# Shaping a minibinder for a Kocuria activator-domain protein

The target is a protein from Kocuria that contains a bacterial transcriptional activator domain. The site of interest is a mostly helical surface, bordered by strands and loops, where charged and hydrophobic side chains lie close together.

The target sequence, which may cover just one domain: MDGEHSIRLRLLGNVEVELDGTVLALGHRQQRLLAALAVLGPKPRRFLGELLWPDRTAERAMGSLRTTVFNLARQVPGAVGTRGNNIALAEPVTVDLHELRESLHRAASATAPVAEDPWFLSPDGAQLLPGWYDAWVMAEQDRLRTLYVNAVEHLARLSLEHGDFYRAHVLADNVRAMDPLRESAVRVSIEADLGLGNNAPALQTFRSFCSTMADELGAPPSPQITQLMGHIRSA

The starting design, an 84-residue minibinder: SRSFTDAEKEDVVAAAQLVFPFSEENARRVLALTSEFLADGGDDDEDLAEKDEALLGLLDDDSRDDDEDREAATGFIDYFARRR

Structure prediction before any mutation:
């Protein structure tokens, strides 16, 4: 046995596989199998065959899976293995998606402001498999977006409560870029601007949100956000 | 002649269990075929073809005739023998 290998799978952005720091060129089938195992976890062979080759008979999908697994075992030794009746990513494989999920889960449960995490400062770096239109990928993109929005808004609110208005504004803006109709994030942006003394931007944000609500939903914003704008008059 | 270390033997067995998949018994049969090919020099195309057909014989009947199943089977022995 050659010592332990470092295997790194990146799915946020372009798919990349590194073996001991060297980026490998993998075929599309190998990339799809690795992505499926990373996104969905361990799965039976028939499930993977149906998922990855939906237009083939079960027998032909099993053959395609065998060839894909063999080529992957040659190209990235130790990347996949068996776990009971399932194929799974092997223990030494690290995945940027898994690290992001863990960070978002910790952020969602935080009771005090947490250290800077680059993921929270730029939503562009949290794009799972861009350009992949498989139903299972789009489903996970949606779940990740919901997790991100919830976790990052929670951090924005904590920052606001601790008087870090600039950080609250940055985090709320990232949430709003992903979900422009989310009133709770708009309220954080307005409260942060008011905390910084930026009354004109706060008013502009409010007016823009009212316009968006009218155009997309035919509905007014809640009284909670309207009440925030009342404070501008008293300044 | 050449031979696998104990660690290399376990790698071949694990790979056969992962790829095909095989029970441990059939995976050890694949190891035996691969070891025999390596011991015989690992470069006789006729010997390789015979051992590939023996490996294919461990698959069920429907799998034996599928082009994709044959591709994995006919590359396995050669790959592990040439790794040395």

All structures and binding outcomes here come from computation, and none has been measured. Each mutant is made from the best design so far and compared with it. Mutations are always in the binder.

## Helix 1, helix 4 and their neighbouring loops

Q: Are Leu18Thr and Asp69Ser expected to increase the binder's affinity for the target?

A: No, a decrease is expected. Helix 1 trades a hydrophobic leucine for a smaller, polar threonine, while helix 4 loses a negative charge. Neither this mutant nor the starting design can be placed reliably on the target, so contacts cannot explain the difference.

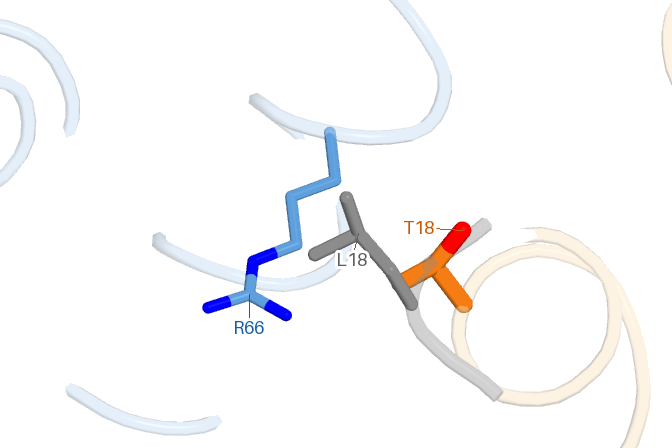
Leu18Thr near target Arg66, with the old binder overlaid on the new pose, the old side chain in gray, the new one in orange and the target residue in blue. Here and below, any dashes link polar atoms that lie close in one sampled model; the text follows the consensus of the predictions, so the two can differ.

Q: Does pairing Leu18Thr with Phe76Ile strengthen or weaken the complex?

A: It is predicted to weaken it. The same helix 1 mutation now comes with the loss of an aromatic ring on helix 4. Both reduce the hydrophobic surface available for burial, a possible cause, though there is no dependable model of the complex to confirm it.

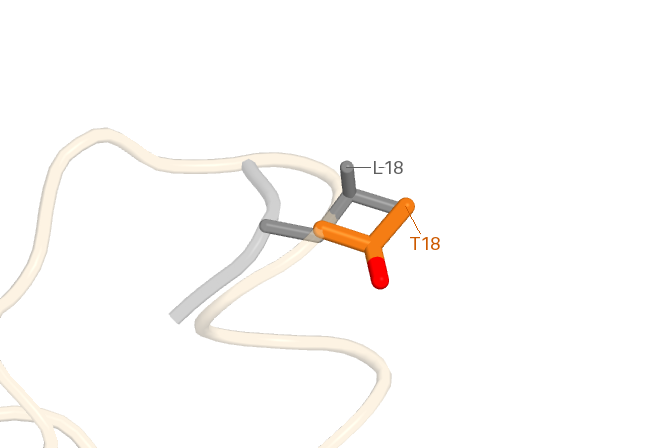
Leu18Thr in an overlay of the old and new binders, with no target residue close enough to draw.

Q: Could you check whether Pro21Tyr with Glu68Arg gives the target a stronger partner?

A: The prediction is a weaker one. A rigid proline in the loop after helix 1 becomes a bulky aromatic, and a charge on helix 4 flips from negative to positive. An arginine-rich site might repel another arginine, but the binder's position is uncertain and the two effects cannot be separated.

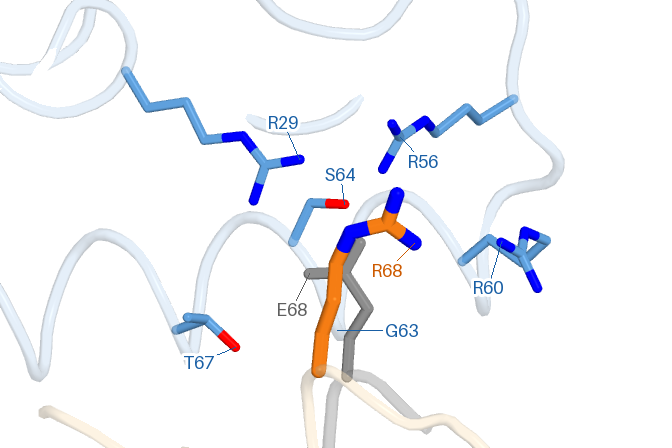
Glu68Arg with target Arg29, Arg56, Arg60, Gly63, Ser64 and Thr67.

Q: How would you describe the impact of Asp69Trp on binding?

A: Negative, according to the prediction. This mutation comes alone, so the result belongs to swapping a small acid on helix 4 for the largest aromatic side chain. With no settled binding geometry, it is unclear whether the added bulk or the lost charge matters more.

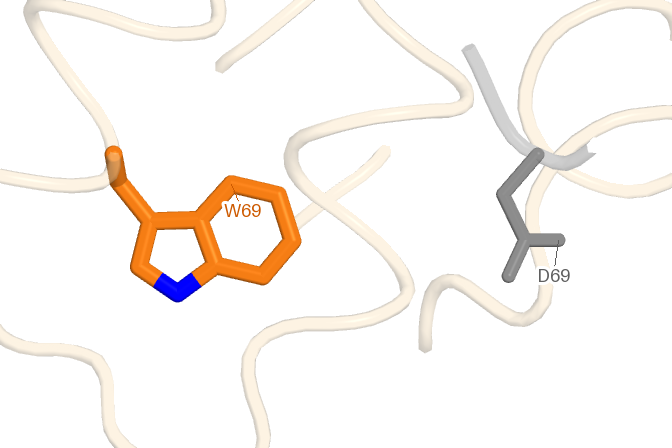
Asp69Trp in an overlay of the two binders, with no target residue within drawing range.

Q: Relative to the best design so far, would Asp66Leu with Phe76Val raise or lower binding?

A: They are expected to lower it. The loop before helix 4 exchanges an acid for a hydrophobic group, and binder position 76 again loses its ring. This second setback hints that the phenylalanine is useful, although neither mutant isolates it or yields trustworthy contacts.

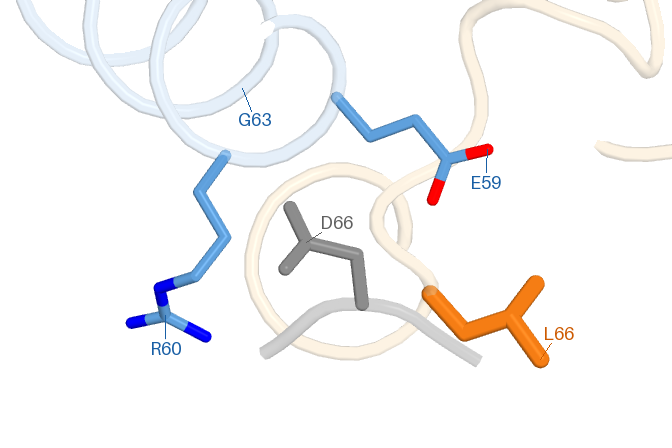
Asp66Leu with target Glu59, Arg60 and Gly63.

Q: Is Val19Met expected to increase affinity?

A: No, affinity is expected to fall. Methionine keeps this helix 1 position hydrophobic but is longer and more flexible than valine. Shape may therefore matter here, though the binder still has no clear placement against which to test that idea.

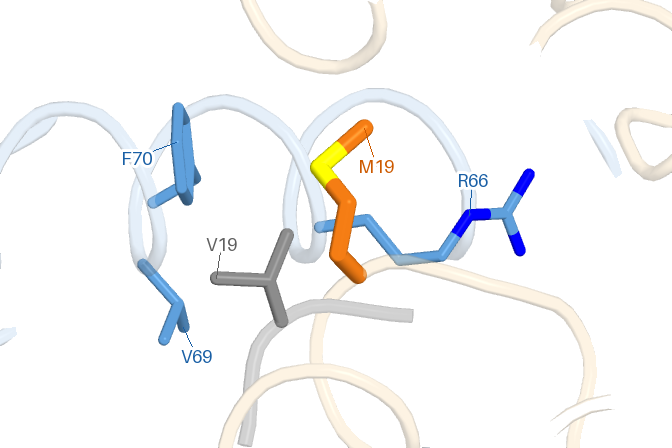
Val19Met with target Arg66, Val69 and Phe70.

Q: Do Asp69Ser and Glu71Asp strengthen or weaken the complex?

A: They weaken the modelled complex. Both sit on helix 4, where one removes a charge and the other holds its charge closer to the backbone. The docking remains too uncertain to say why this hurts.

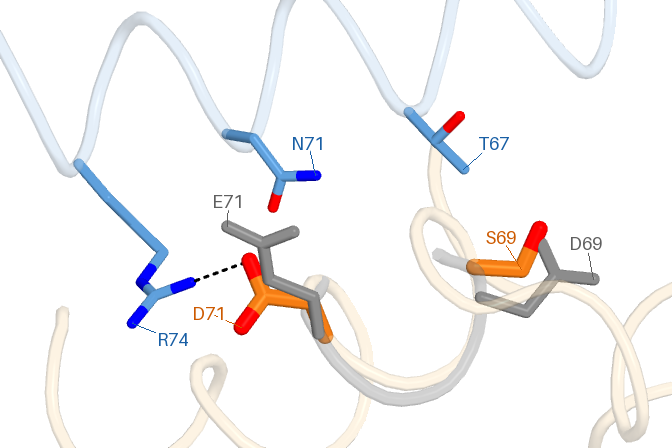
Asp69Ser and Glu71Asp in overlay, with target Thr67, Asn71 and Arg74.

Q: Does Val19Lys with Ala72Gln give the target a stronger partner than the best design so far?

A: No, a weaker partner is predicted. Compact nonpolar residues on helices 1 and 4 become long polar ones, which are costlier to bury. For position 19, that would fit the methionine result, but there are no reliable contacts to assign blame.

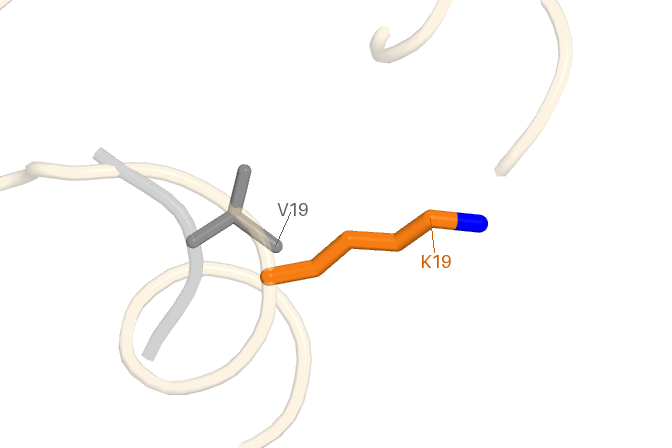
Val19Lys in an overlay of the two binders, with no target residue near enough to show.

Q: What is the impact of Asp11Leu with Phe76Leu on binding?

A: The computed effect is negative. Helix 1 loses an acid and helix 4 loses its phenylalanine, and the binding geometry is again unresolved. Isoleucine, valine and leucine at binder position 76 have now all accompanied a decline, always alongside another mutation. The starting design remains the best so far.

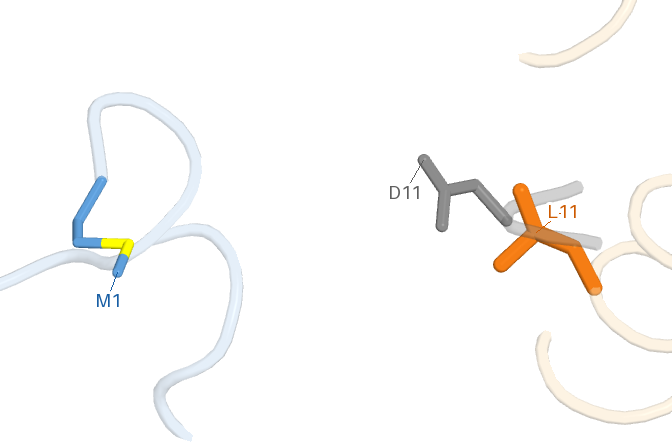
Asp11Leu beside target Met1.

## The loop leading into helix 4

Q: Relative to the best design so far, would Asp62Gly raise or lower binding?

A: It is expected to raise it by a large margin, and the mutation is carried forward. The binder now takes a well-defined position on the target, yet its new Gly62 makes no lasting contact there.

The benefit is therefore probably indirect. Glycine can adopt backbone angles that are unfavorable for other residues, which may let this loop turn so that helix 4 can settle against the target. Removing a charge from a very acidic stretch could also ease repulsion within the binder.

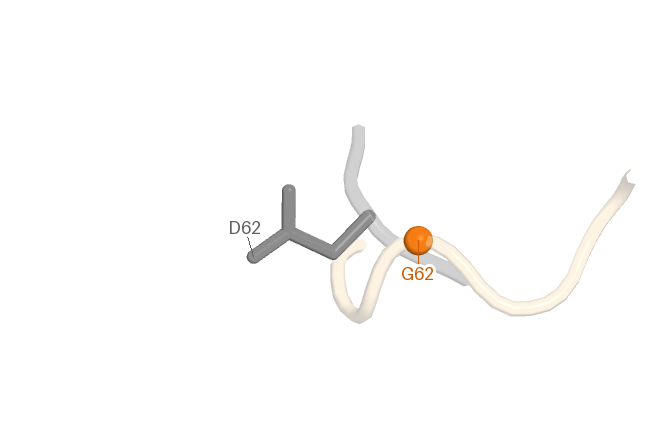
Asp62Gly in the binder's loop, with no target residue close enough to draw.

## The surface around target Arg66 and Phe70

Q: Are Phe20Asp and Glu68Lys expected to increase affinity?

A: No, a large decrease is expected. In the best design so far, Phe20 on binder helix 1 rests against target Arg66 and makes a backbone hydrogen bond to it. Binder Glu68 forms salt bridges with target Arg29 and Arg56, plus a backbone hydrogen bond to Thr67.

The mutant loses its defined placement. Aspartate cannot offer the flat face of a ring, and lysine brings positive charge toward the arginines, so either mutation could be responsible.

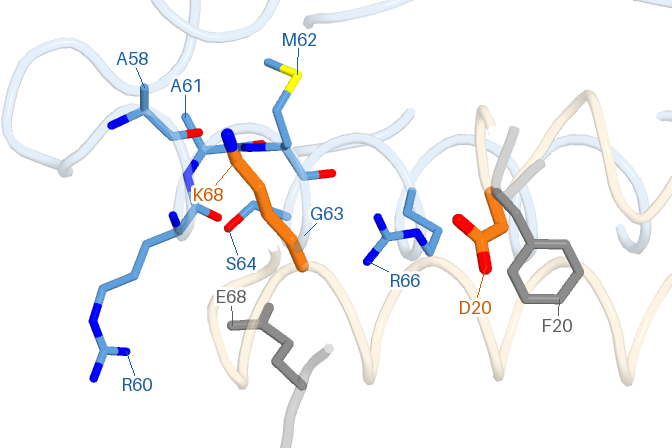
Glu68Lys and Phe20Asp with target residues including Arg60, Met62, Ser64 and Arg66.

Q: Do Phe20Ser and Ala72Ser strengthen or weaken the complex?

A: They are predicted to weaken it greatly. Binder Phe20 again gives up the ring that lies against target Arg66. Meanwhile Ala72 on helix 4, which nestles against target Arg66 and Phe70, gains a hydroxyl. No convincing docking remains. Losing Phe20 is common to this mutant and the previous one, which makes it a suspect.

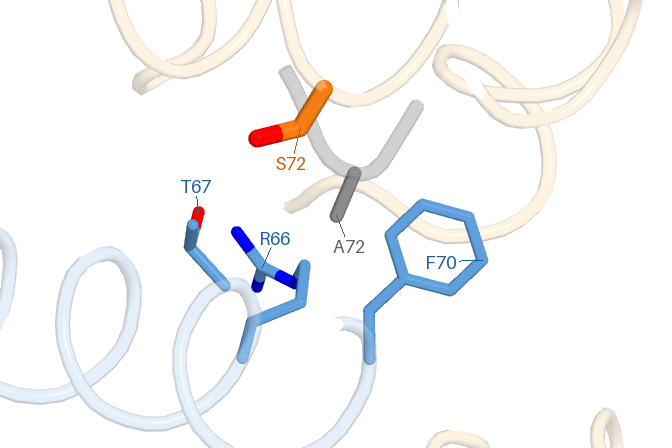
Ala72Ser with target Arg66, Thr67 and Phe70.

Q: Could you check whether Tyr79Thr gives the target a stronger partner?

A: It gives a far weaker one in the prediction. Tyr79 on binder helix 4 lies against target Phe70 and Arg74, and with threonine there the binder no longer finds a clear position. A tyrosine ring suits both an aromatic neighbour and the flat, charged end of an arginine. Threonine is probably too short to reach them, and here a single mutation accounts for the loss.

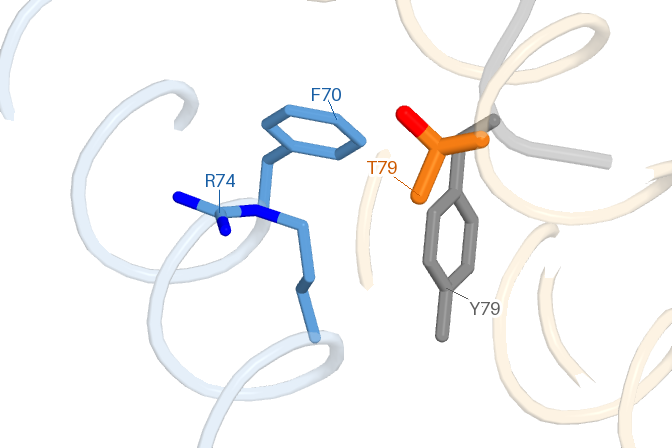
Tyr79Thr with target Phe70 and Arg74.

## The first turns of helix 4 and nearby loops

Q: How would you describe the impact of Asp67Pro with Glu68Asp?

A: Positive, according to the prediction, and both mutations join Asp62Gly in the best design so far. Binder position 67 has no persistent target contact before or after. Proline often suits the first turn of a helix, so it may steady the start of helix 4.

Binder Asp68 keeps the salt bridges to target Arg29 and Arg56 and the backbone hydrogen bond to Thr67. It also fits against target Gly63 and Ser64 and hydrogen bonds to Ser64. The shorter acid seems to sit more snugly, though the gain belongs to the pair.

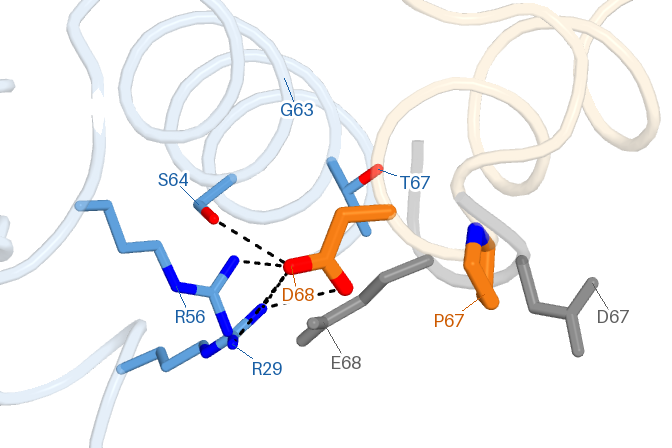
Glu68Asp and Asp67Pro with target Arg29, Arg56, Gly63, Ser64 and Thr67.

Q: Relative to the best design so far, would Pro21Gly with Asp69Thr raise or lower binding?

A: They are expected to raise it, and both are kept. In the binder's loop, Pro21 leans on target Arg45, whereas Gly21 only grazes it. On helix 4, Asp69's salt bridge with target Arg66 gives way to a hydrogen bond and close packing from Thr69. Threonine's compact pairing of a hydroxyl and a methyl may offer what serine and tryptophan do not, although those appear in a different background.

Elsewhere, binder Leu18 gains contact with target Ile87, and binder Ser63 hydrogen bonds to target Arg66. There are apparent costs too: binder Asp68 loses its Arg29 salt bridge and its Ser64 contacts, and binder Asp66 approaches the like-charged target Glu59. The binder seems to shift as a whole, so neither mutation can claim the result.

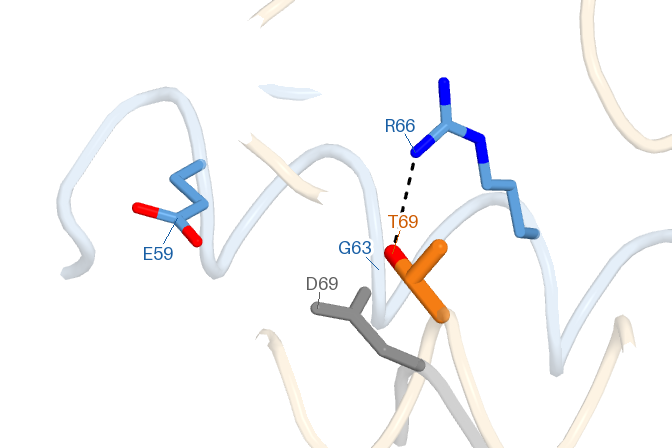
Asp69Thr with target Glu59, Gly63 and Arg66.

Q: Are Leu59Phe and Ala72Ser expected to increase affinity?

A: No, essentially no change is expected, and neither is carried forward. In the binder's loop, Phe59 presses against target Arg66, which Leu59 only brushes. Binder Ala72 now lies against target Arg66 and Thr67, while Ser72 meets Arg66 and Phe70.

Binder Asp68 regains its Ser64 contacts and a backbone hydrogen bond to Thr67, but binder Asp61 loses a salt bridge to target Arg66, and binder Asp66 parts from target Glu59. These changes may simply cancel. Serine's apparent tolerance here also points toward Phe20Ser as the cause of the earlier steep drop, without proving it.

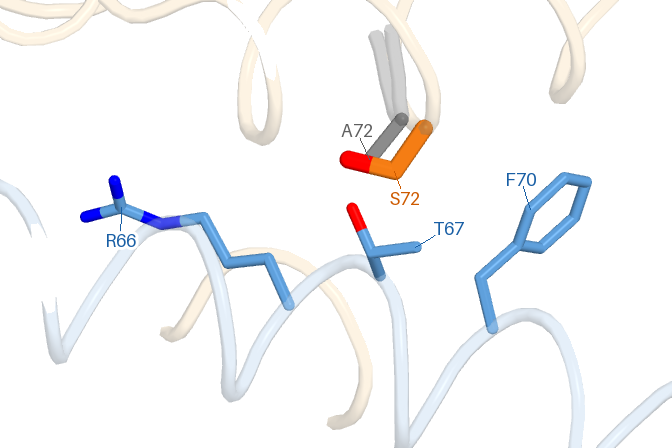
Ala72Ser beside target Arg66, Thr67 and Phe70.

## The whole interface

The best design overall carries Pro21Gly, Asp62Gly, Asp67Pro, Glu68Asp and Asp69Thr. Its predicted binding is far better than that of the starting design, and its interface is modelled with confidence.

Its sequence: SRSFTDAEKEDVVAAAQLVFGFSEENARRVLALTSEFLADGGDDDEDLAEKDEALLGLLDDGSRDDPDTREAATGFIDYFARRR

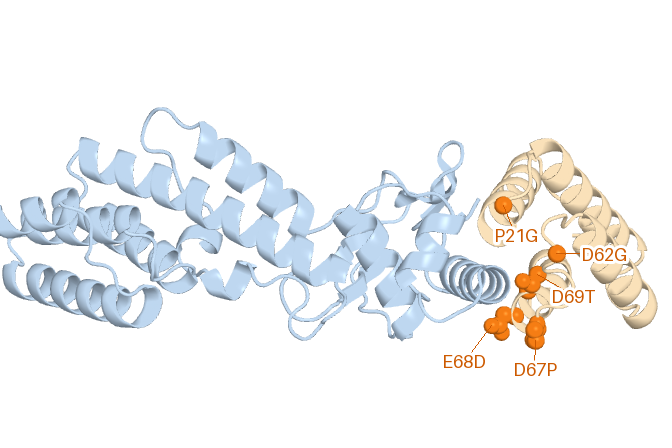
The final complex, with the target in pale blue, the binder in pale orange and the side chains that differ from the start as orange spheres.

The predictions favor a binder that covers target Phe70 and its neighbours with nonpolar surface. On helix 4, Phe76 and Tyr79 meet that ring, with Tyr79 also reaching target Arg74, while the small Ala72 fits against Arg66 and Thr67. On helix 1, Val19 touches target Arg66 and Phe70, and Leu18 sits among Val69, Val80, Gly81 and Ile87. Both also make backbone hydrogen bonds to target Arg45, and binder Asp11 hydrogen bonds to the backbone of target Met1.

Around that patch, the predictions favor compact polar side chains. Binder Asp61, Ser63 and Thr69 surround target Arg66, and a short acid at binder position 68 lies against Gly63 and Thr67. Glycine at binder position 62 is strongly favored despite having no steady contact, while Pro67 and Gly21 are supported only as members of pairs.

The clearest things to avoid, each predicted to weaken binding on its own, are trading Tyr79's ring for a small side chain, lengthening Val19 and putting tryptophan at binder position 69. Paired mutations argue more tentatively against a positive charge at 68, a polar residue at 18, and removing the rings of Phe76 or Phe20, although Phe20 is not among the final design's main contacts.